The target is a bacterial ferritin-like diiron domain-containing protein.

Target sequence: MDTQAVIRVLNRGLSIEYAGIIQFLQDVALVQGPHRHLHADFFRQRSEASWRHAQKVAQWIVLLNGLPTVEPAPIKQSADLTEMFRQGLELEREAHKTYLEALPLVGDDAALRLFVEEMIQDERLDIETFEKLLGQKTIMVAAKEVKLKPA

Starting binder sequence: RIRELFERFIEALRNGDADHPEFFQAIDRAARRGNPLARKLYDVILDQLFASDDEDDEAFYDELEDRAEEVFDS

Co-folded model of the target and the binder:
Amino acid sequence: MDTQAVIRVLNRGLSIEYAGIIQFLQDVALVQGPHRHLHADFFRQRSEASWRHAQKVAQWIVLLNGLPTVEPAPIKQSADLTEMFRQGLELEREAHKTYLEALPLVGDDAALRLFVEEMIQDERLDIETFEKLLGQKTIMVAAKEVKLKPA
Amino acid sequence: RIRELFERFIEALRNGDADHPEFFQAIDRAARRGNPLARKLYDVILDQLFASDDEDDEAFYDELEDRAEEVFDS
Repeated sequence: MDTQAVIRVLNRGLSIEYAGIIQFLQDVALVQGPHRHLHADFFRQRSEASWRHAQKVAQWIVLLNGLPTVEPAPIKQSADLTEMFRQGLELEREAHKTYLEALPLVGDDAALRLFVEEMIQDERLDIETFEKLLGQKTIMVAAKEVKLKPA
Repeated sequence: RIRELFERFIEALRNGDADHPEFFQAIDRAARRGNPLARKLYDVILDQLFASDDEDDEAFYDELEDRAEEVFDS
């Protein structure tokens, strides 16, 4: 196992998780409208998910005798709800790509491989969440003219 | 337990109280572990996140609660 290559990729993942903590947390503050509390709770939950991931990734870097980064990846802002979802999708896609790049590097360390696989799965589910939100907005706009029945 | 967390969550939303991530965390974790009830509830919440903002709050949360009750009763 090239331990230094693993540490570099995990630190890139950590920087993305730190960006997620901050980006989603400021989304909580920026969301507006009559239903903003539901949107705020969603983004708060996403920030907390990134916090949990950051904690695990940082711990693995230390276990590998690396130093965890303190520098977040670029953070984006928008006051538009759909753009907030799109920015979140970009972030989850970058994290997913990063953990995929780590997987061939882990060698014979089964515990580290399991961890990386769990991160890949979590990021894939996070991507699917944001893709559904963005697809549902398109569908909901189209379906407003067709929905005539009570649920 | 999930029903109890949902009831507190919806009550808080109706009162304009924020910061109740326990429900979202609970159903997200359970859905990732394969719980079909939690998966259906998470999908109900996602659908509601795009509900029209020209609805009044009472109708909005009534619909959310009705859809969640259908899931609980299924």

All structures and binding outcomes described here were computed, not measured.

## Step 1: P21D/R32L/Y61F

Binder R32 formed salt bridges with target D122 and D126, hydrogen-bonded to the D122 backbone and lay against L125, close to the like-charged R46. Binder P21 and Y61 only grazed target E48 and H35, respectively. Relative to the starting design, the first baseline, P21D/R32L/Y61F was predicted to bind worse. No reliable pose emerged. Leucine cannot pair with aspartates, a plausible cost, though the swaps were not separated.

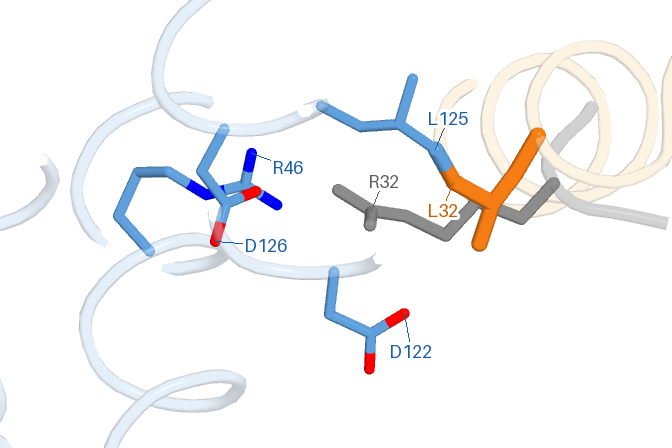
Binder R32L, with the old side chain in gray, the new in orange, and target R46, D122, L125 and D126 in blue. Dashes in these pictures mark polar contacts in a single prediction; the description keeps to bonds found in a majority of the models.

## Step 2: D43P/I45T

In the binder's third helix, D43 made a salt bridge with target K132, and I45 brushed target L38. Predicted affinity declined with D43P/I45T, and the binder's placement became uncertain. Proline removes the charge and breaks a backbone hydrogen bond, while threonine is less hydrophobic than isoleucine. Either could have unsettled the helix.

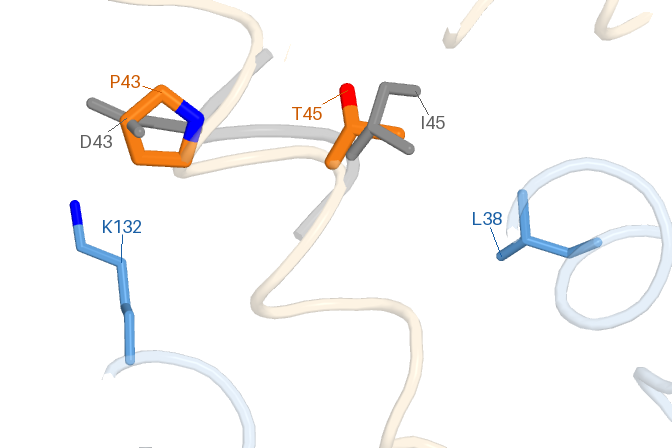
Binder D43P/I45T beside target L38 and K132.

## Step 3: Y42D/I45V

Binder Y42 rested on target T129, while I45 lay at the edge of target L38. The expectation was that Y42D/I45V weakened binding. The model found no dependable arrangement. Replacing a broad ring with a short carboxylate probably sacrificed packing, although the smaller valine may have contributed.

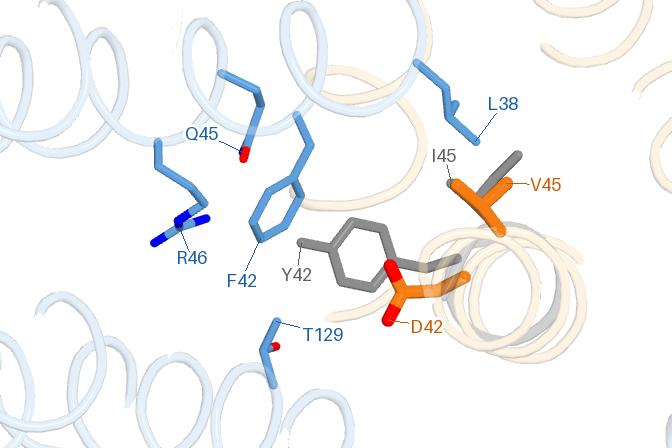
Binder Y42D/I45V near target L38, F42, Q45, R46 and T129.

## Step 4: L49Y/F60N

Binder L49 nestled among target L38, H39, F42 and L133, with a backbone hydrogen bond to H39. F60, in the fourth helix, covered target H35 and L38. Under L49Y/F60N, modelled binding was far worse, with no trustworthy pose. Tyrosine may have crowded the leucine's niche, and asparagine would offer L38 little nonpolar cover.

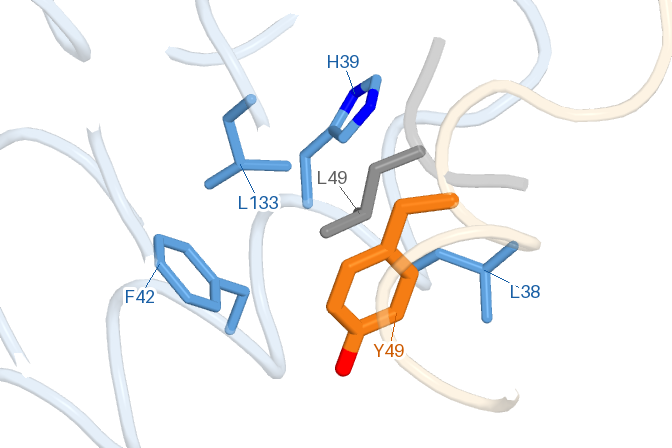
Binder L49Y among target L38, H39, F42 and L133.

## Step 5: P21K/L46F

Binder P21 sat in a loop, just reaching target E48, while L46 lay against target T129, K132 and L133. With P21K/L46F, the predicted interaction was severely undermined. The new contacts could not be assigned. A rigid ring may have fitted the leucine's space poorly, but the lysine's share was unknown.

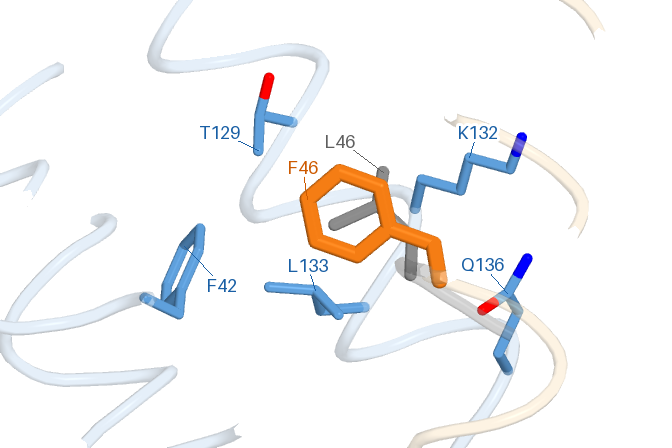
Binder L46F with target F42, T129, K132, L133 and Q136.

## Step 6: D19S/H20N/Q25S

Binder D19 made a salt bridge with target R44 and a backbone hydrogen bond to D41, which binder H20 skimmed. Q25, in the second helix, hydrogen-bonded to target E48. Versus the baseline, D19S/H20N/Q25S was predicted to be about an equally good binder, and it was not kept. S25 preserved the E48 bond, while S19 and N20 made only glancing contact. The R44 salt bridge seemed dispensable, perhaps because water competes well for exposed charges.

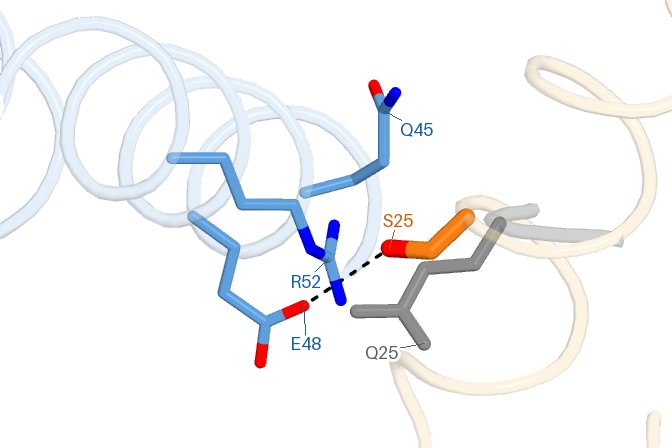
Binder Q25S facing target Q45, E48 and R52.

## Step 7: Q25S/F50R

Binder Q25 bonded to target E48, and F50, late in the third helix, pressed against target F85, L133, L134, Q136 and K137. Relative to the baseline, Q25S/F50R was computed to bind far worse. It had no well-defined pose. Since Q25S had been tolerated in step 6, suspicion fell on arginine, a long cation introduced beside nonpolar side chains and K137.

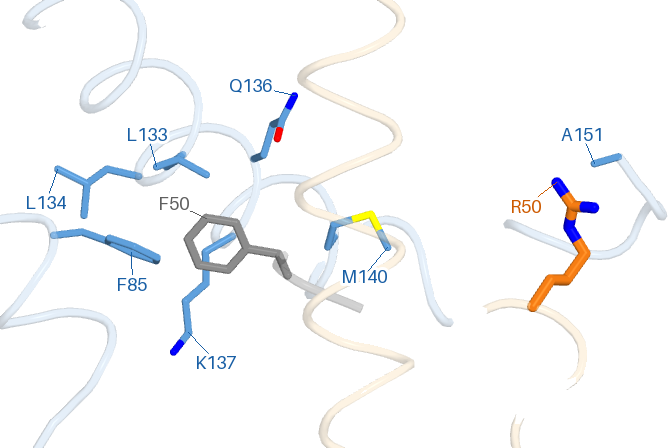
Binder F50R, overlaid on the earlier design's pose, near target F85, L133, L134, Q136 and K137.

## Step 8: D43N/F60L

Binder D43 paired with target K132, and F60 lay over target H35 and L38. Predicted affinity fell sharply with D43N/F60L, and the binding geometry was unresolved. Asparagine cannot form the salt bridge, and leucine lacks a flat face to present to histidine. Either loss could have mattered.

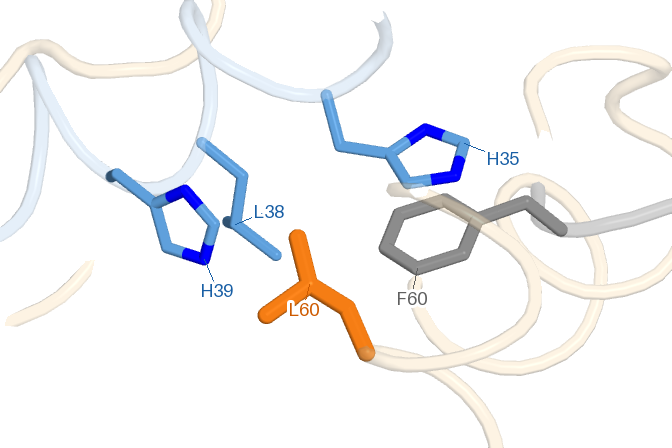
Binder F60L, superposed on the earlier design's pose, by target H35, L38 and H39.

## Step 9: Q25T/F50N

These swaps revisited binder Q25, the partner of target E48, and F50, set against the patch around target L133. The model suggested that Q25T/F50N strengthened binding, and it became the baseline. T25 kept the E48 bond. N50 still touched L133 and hydrogen-bonded to the backbone of target K132 and L133. Elsewhere, binder E55 gained a backbone hydrogen bond to target H35, and binder D47 lost its bond to target Q136. A compact amide may suit the exposed backbone near this target helix's end better than a ring or a long cation, though threonine may share the credit.

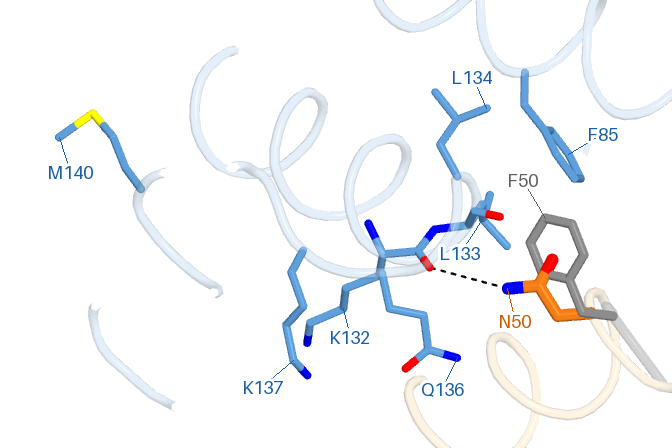
Binder F50N with target F85, K132, L133, L134, Q136 and K137.

## Step 10: T25S/R32K/Y42W

Binder T25 bonded to target E48, R32 bridged target D122 and D126, and Y42 now only skirted target F42, Q45, R46 and T129. Under T25S/R32K/Y42W, predicted binding was better, and all three swaps were carried forward. S25 retained the E48 bond. K32 kept the D126 salt bridge and lay against D122 and L125. W42 packed on target F42 and T129 and hydrogen-bonded to T129. Binder D28 also settled against target Q45, though near the like-charged D126. The indole, offering both more surface and an NH donor, was a plausible but unisolated source of the gain.

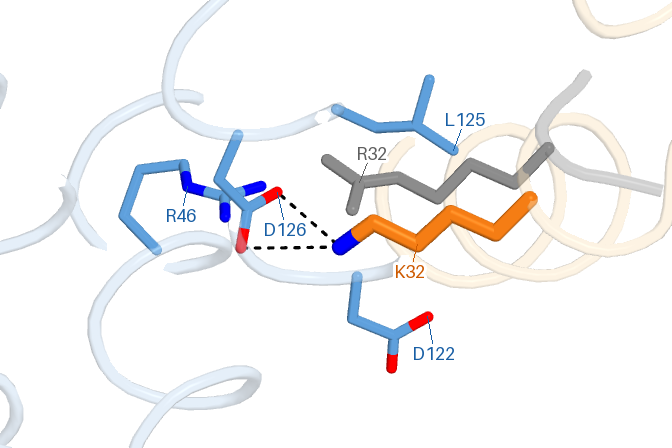
Binder R32K beside target R46, D122, L125 and D126.

## Step 11: L46F/D47K

Binder L46 contacted target T129, K132 and L133, whereas D47 had no consistent partner. L46F/D47K undermined the modelled interaction and was dropped. F46 touched the same residues, and K47 found no lasting contact. However, binder W42 lost its packing and hydrogen bond with T129, and N50 its packing on L133. The larger ring probably displaced these neighbors.

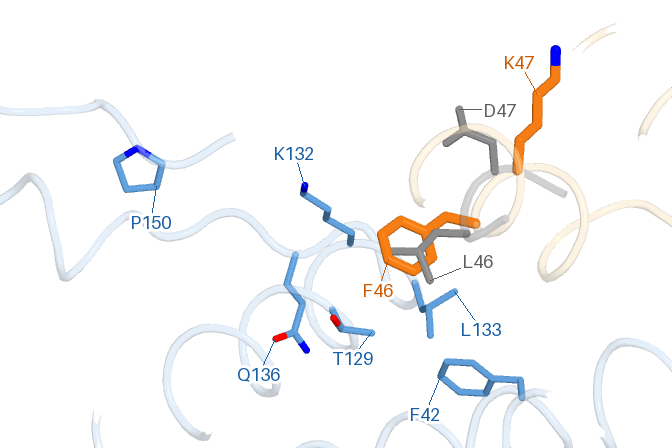
Binder L46F/D47K near target F42, T129, K132, L133 and Q136.

## Step 12: L46F/D47Y

Binder L46, against target T129, K132 and L133, was swapped again, with a different replacement for the unpaired D47. Versus the baseline, L46F/D47Y was expected to be the weaker binder. F46 kept the leucine's partners and Y47 engaged nothing consistently, but W42 again lost its hold on target T129. The repetition implicated phenylalanine, although both variants also gave up an aspartate near target K132.

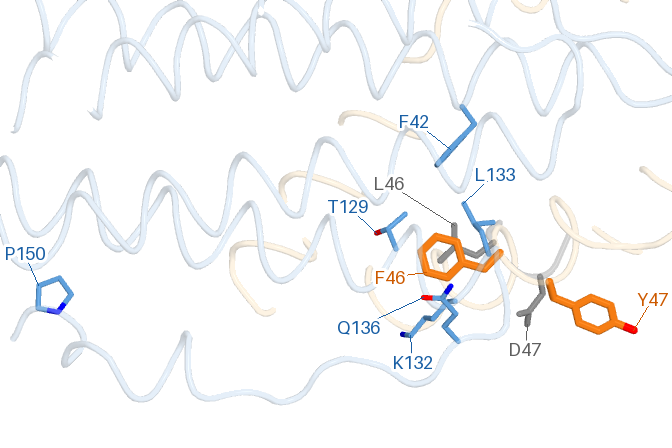
Binder L46F/D47Y near target F42, T129, K132, L133 and Q136.

## Step 13: F24L/D28T/E55P

Binder F24 sat among target L38, D41, F42 and Q45. D28 hydrogen-bonded to Q45 and formed salt bridges with target R46 and R52, while E55 made a backbone bond to target H35. Relative to the baseline, F24L/D28T/E55P was predicted to bind far worse. The model could not place it reliably. Lost aromatic packing, lost charge pairing and a constrained loop were all possible causes.

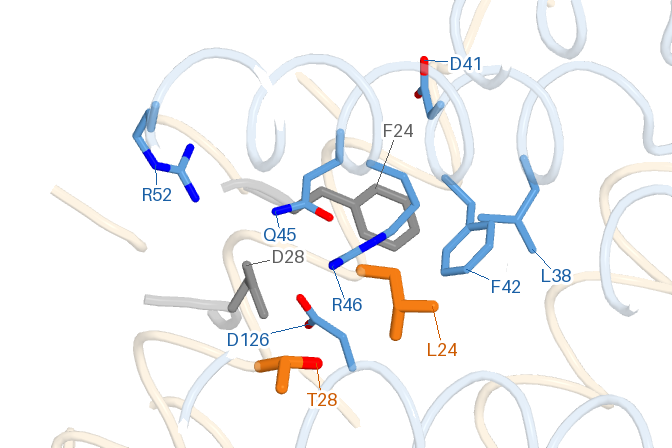
Binder F24L/D28T, laid over the earlier design's pose, with target L38, D41, F42, Q45, R46 and R52.

## Step 14: A51S/D57N

Binder A51, in a loop, had no regular partner, and D57 lightly touched target P34 and H35. Predicted affinity showed no real departure with A51S/D57N, so the baseline stood. S51 stayed unengaged. N57 hydrogen-bonded to H35 and the P34 backbone, while binder D53 lost its packing on P34. Gains and losses may have cancelled.

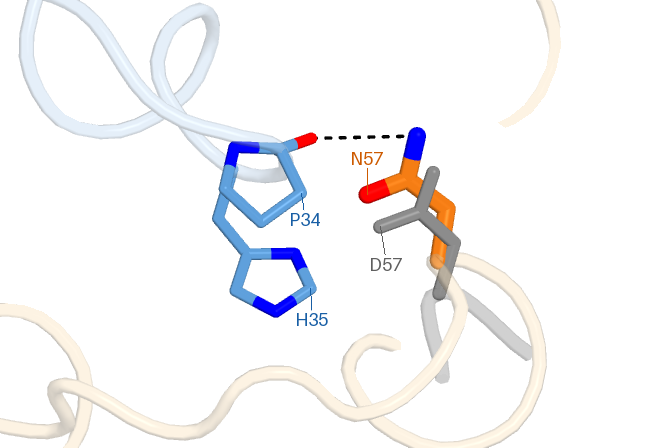
Binder D57N next to target P34 and H35.

## Step 15: F9Y/I10V/F24Y

Binder F9, in the first helix, met target L38, as did F24, which also touched target D41, F42 and Q45. I10 made no sustained target contact. The prediction was that F9Y/I10V/F24Y greatly weakened binding. Y9 hydrogen-bonded to D41 and Y24 to the L38 backbone, but binder L13 lost contact with target H37 and L38, and D28 no longer packed on Q45. The hydroxyls probably disturbed a snug nonpolar cluster at a cost their bonds could not repay. Valine may also have loosened the binder's core.

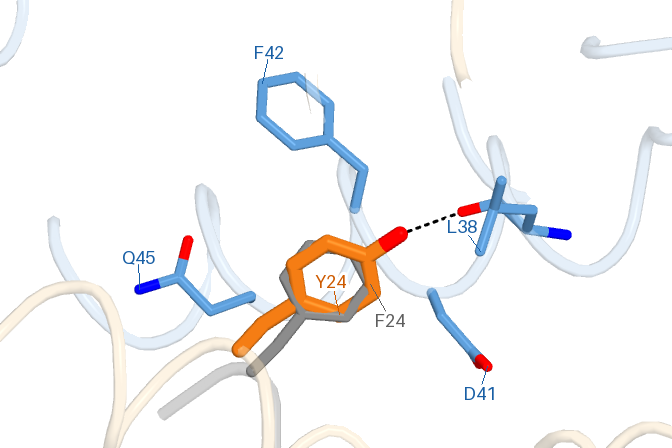
Binder F24Y among target L38, D41, F42 and Q45.

## Step 16: P21S/F60Y

Binder P21 made only marginal contact with target E48, and F60 covered target H35 and L38. Under P21S/F60Y, computed binding was better, and both swaps were kept. S21 packed on target Q45, while Y60 preserved the ring's contacts. Serine may have let the loop settle closer, but the contacts did not explain any benefit from tyrosine.

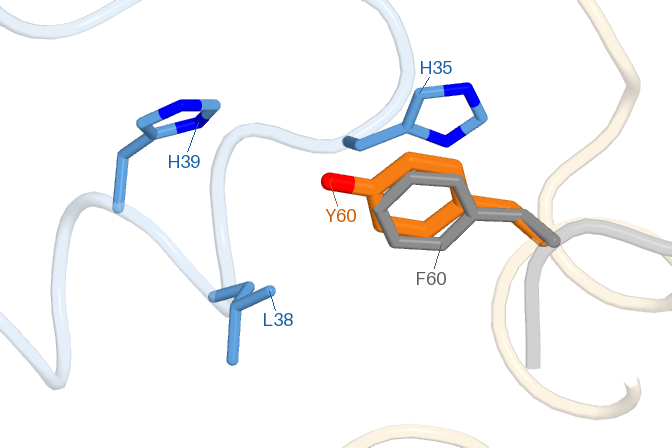
Binder F60Y with target H35, L38 and H39.

## What the target favors

The best design came from step 16 and carried P21S/Q25S/R32K/Y42W/F50N/F60Y. It had a confidently modelled interface and was predicted to bind far better than the start.

Final binder sequence: RIRELFERFIEALRNGDADHSEFFSAIDRAAKRGNPLARKLWDVILDQLNASDDEDDEAYYDELEDRAEEVFDS

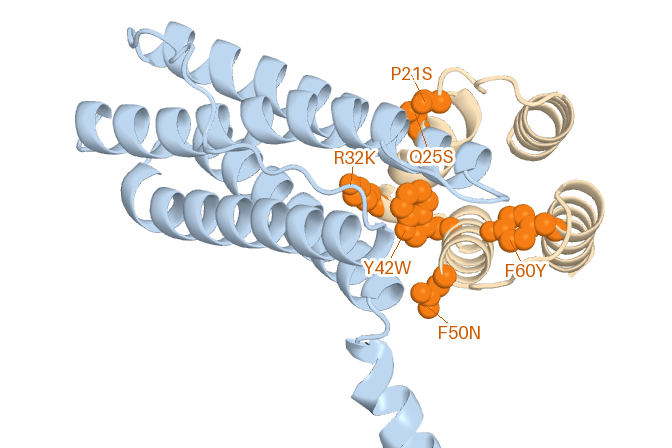
The whole final complex, with the target in pale blue, the binder in pale orange, and side chains changed from the start as orange spheres.

The predictions favored nonpolar cover around target L38 and F42, supplied by binder F9, L13, F24 and L49, with an aromatic ring at binder position 60 over H35 and L38. Along target T129 to L133, they favored tryptophan at binder position 42, leucine at 46 and a compact amide at 50.

Around this core, the favored designs matched charges: binder D28 with target R46, a cation at 32 with target D126, and D43 with target K132. A small hydroxyl side chain sufficed at binder position 25 for target E48, and serine suited the loop at 21.

Because swaps always came in groups, individual assignments remain inferences. The predictions argued against phenylalanine at binder position 46, arginine at 50, proline within the third helix, and loss of the rings at 24, 42 or 60. They also disfavored tyrosines at 9, 24 and 49, where close packing appeared to matter more than extra hydrogen bonds.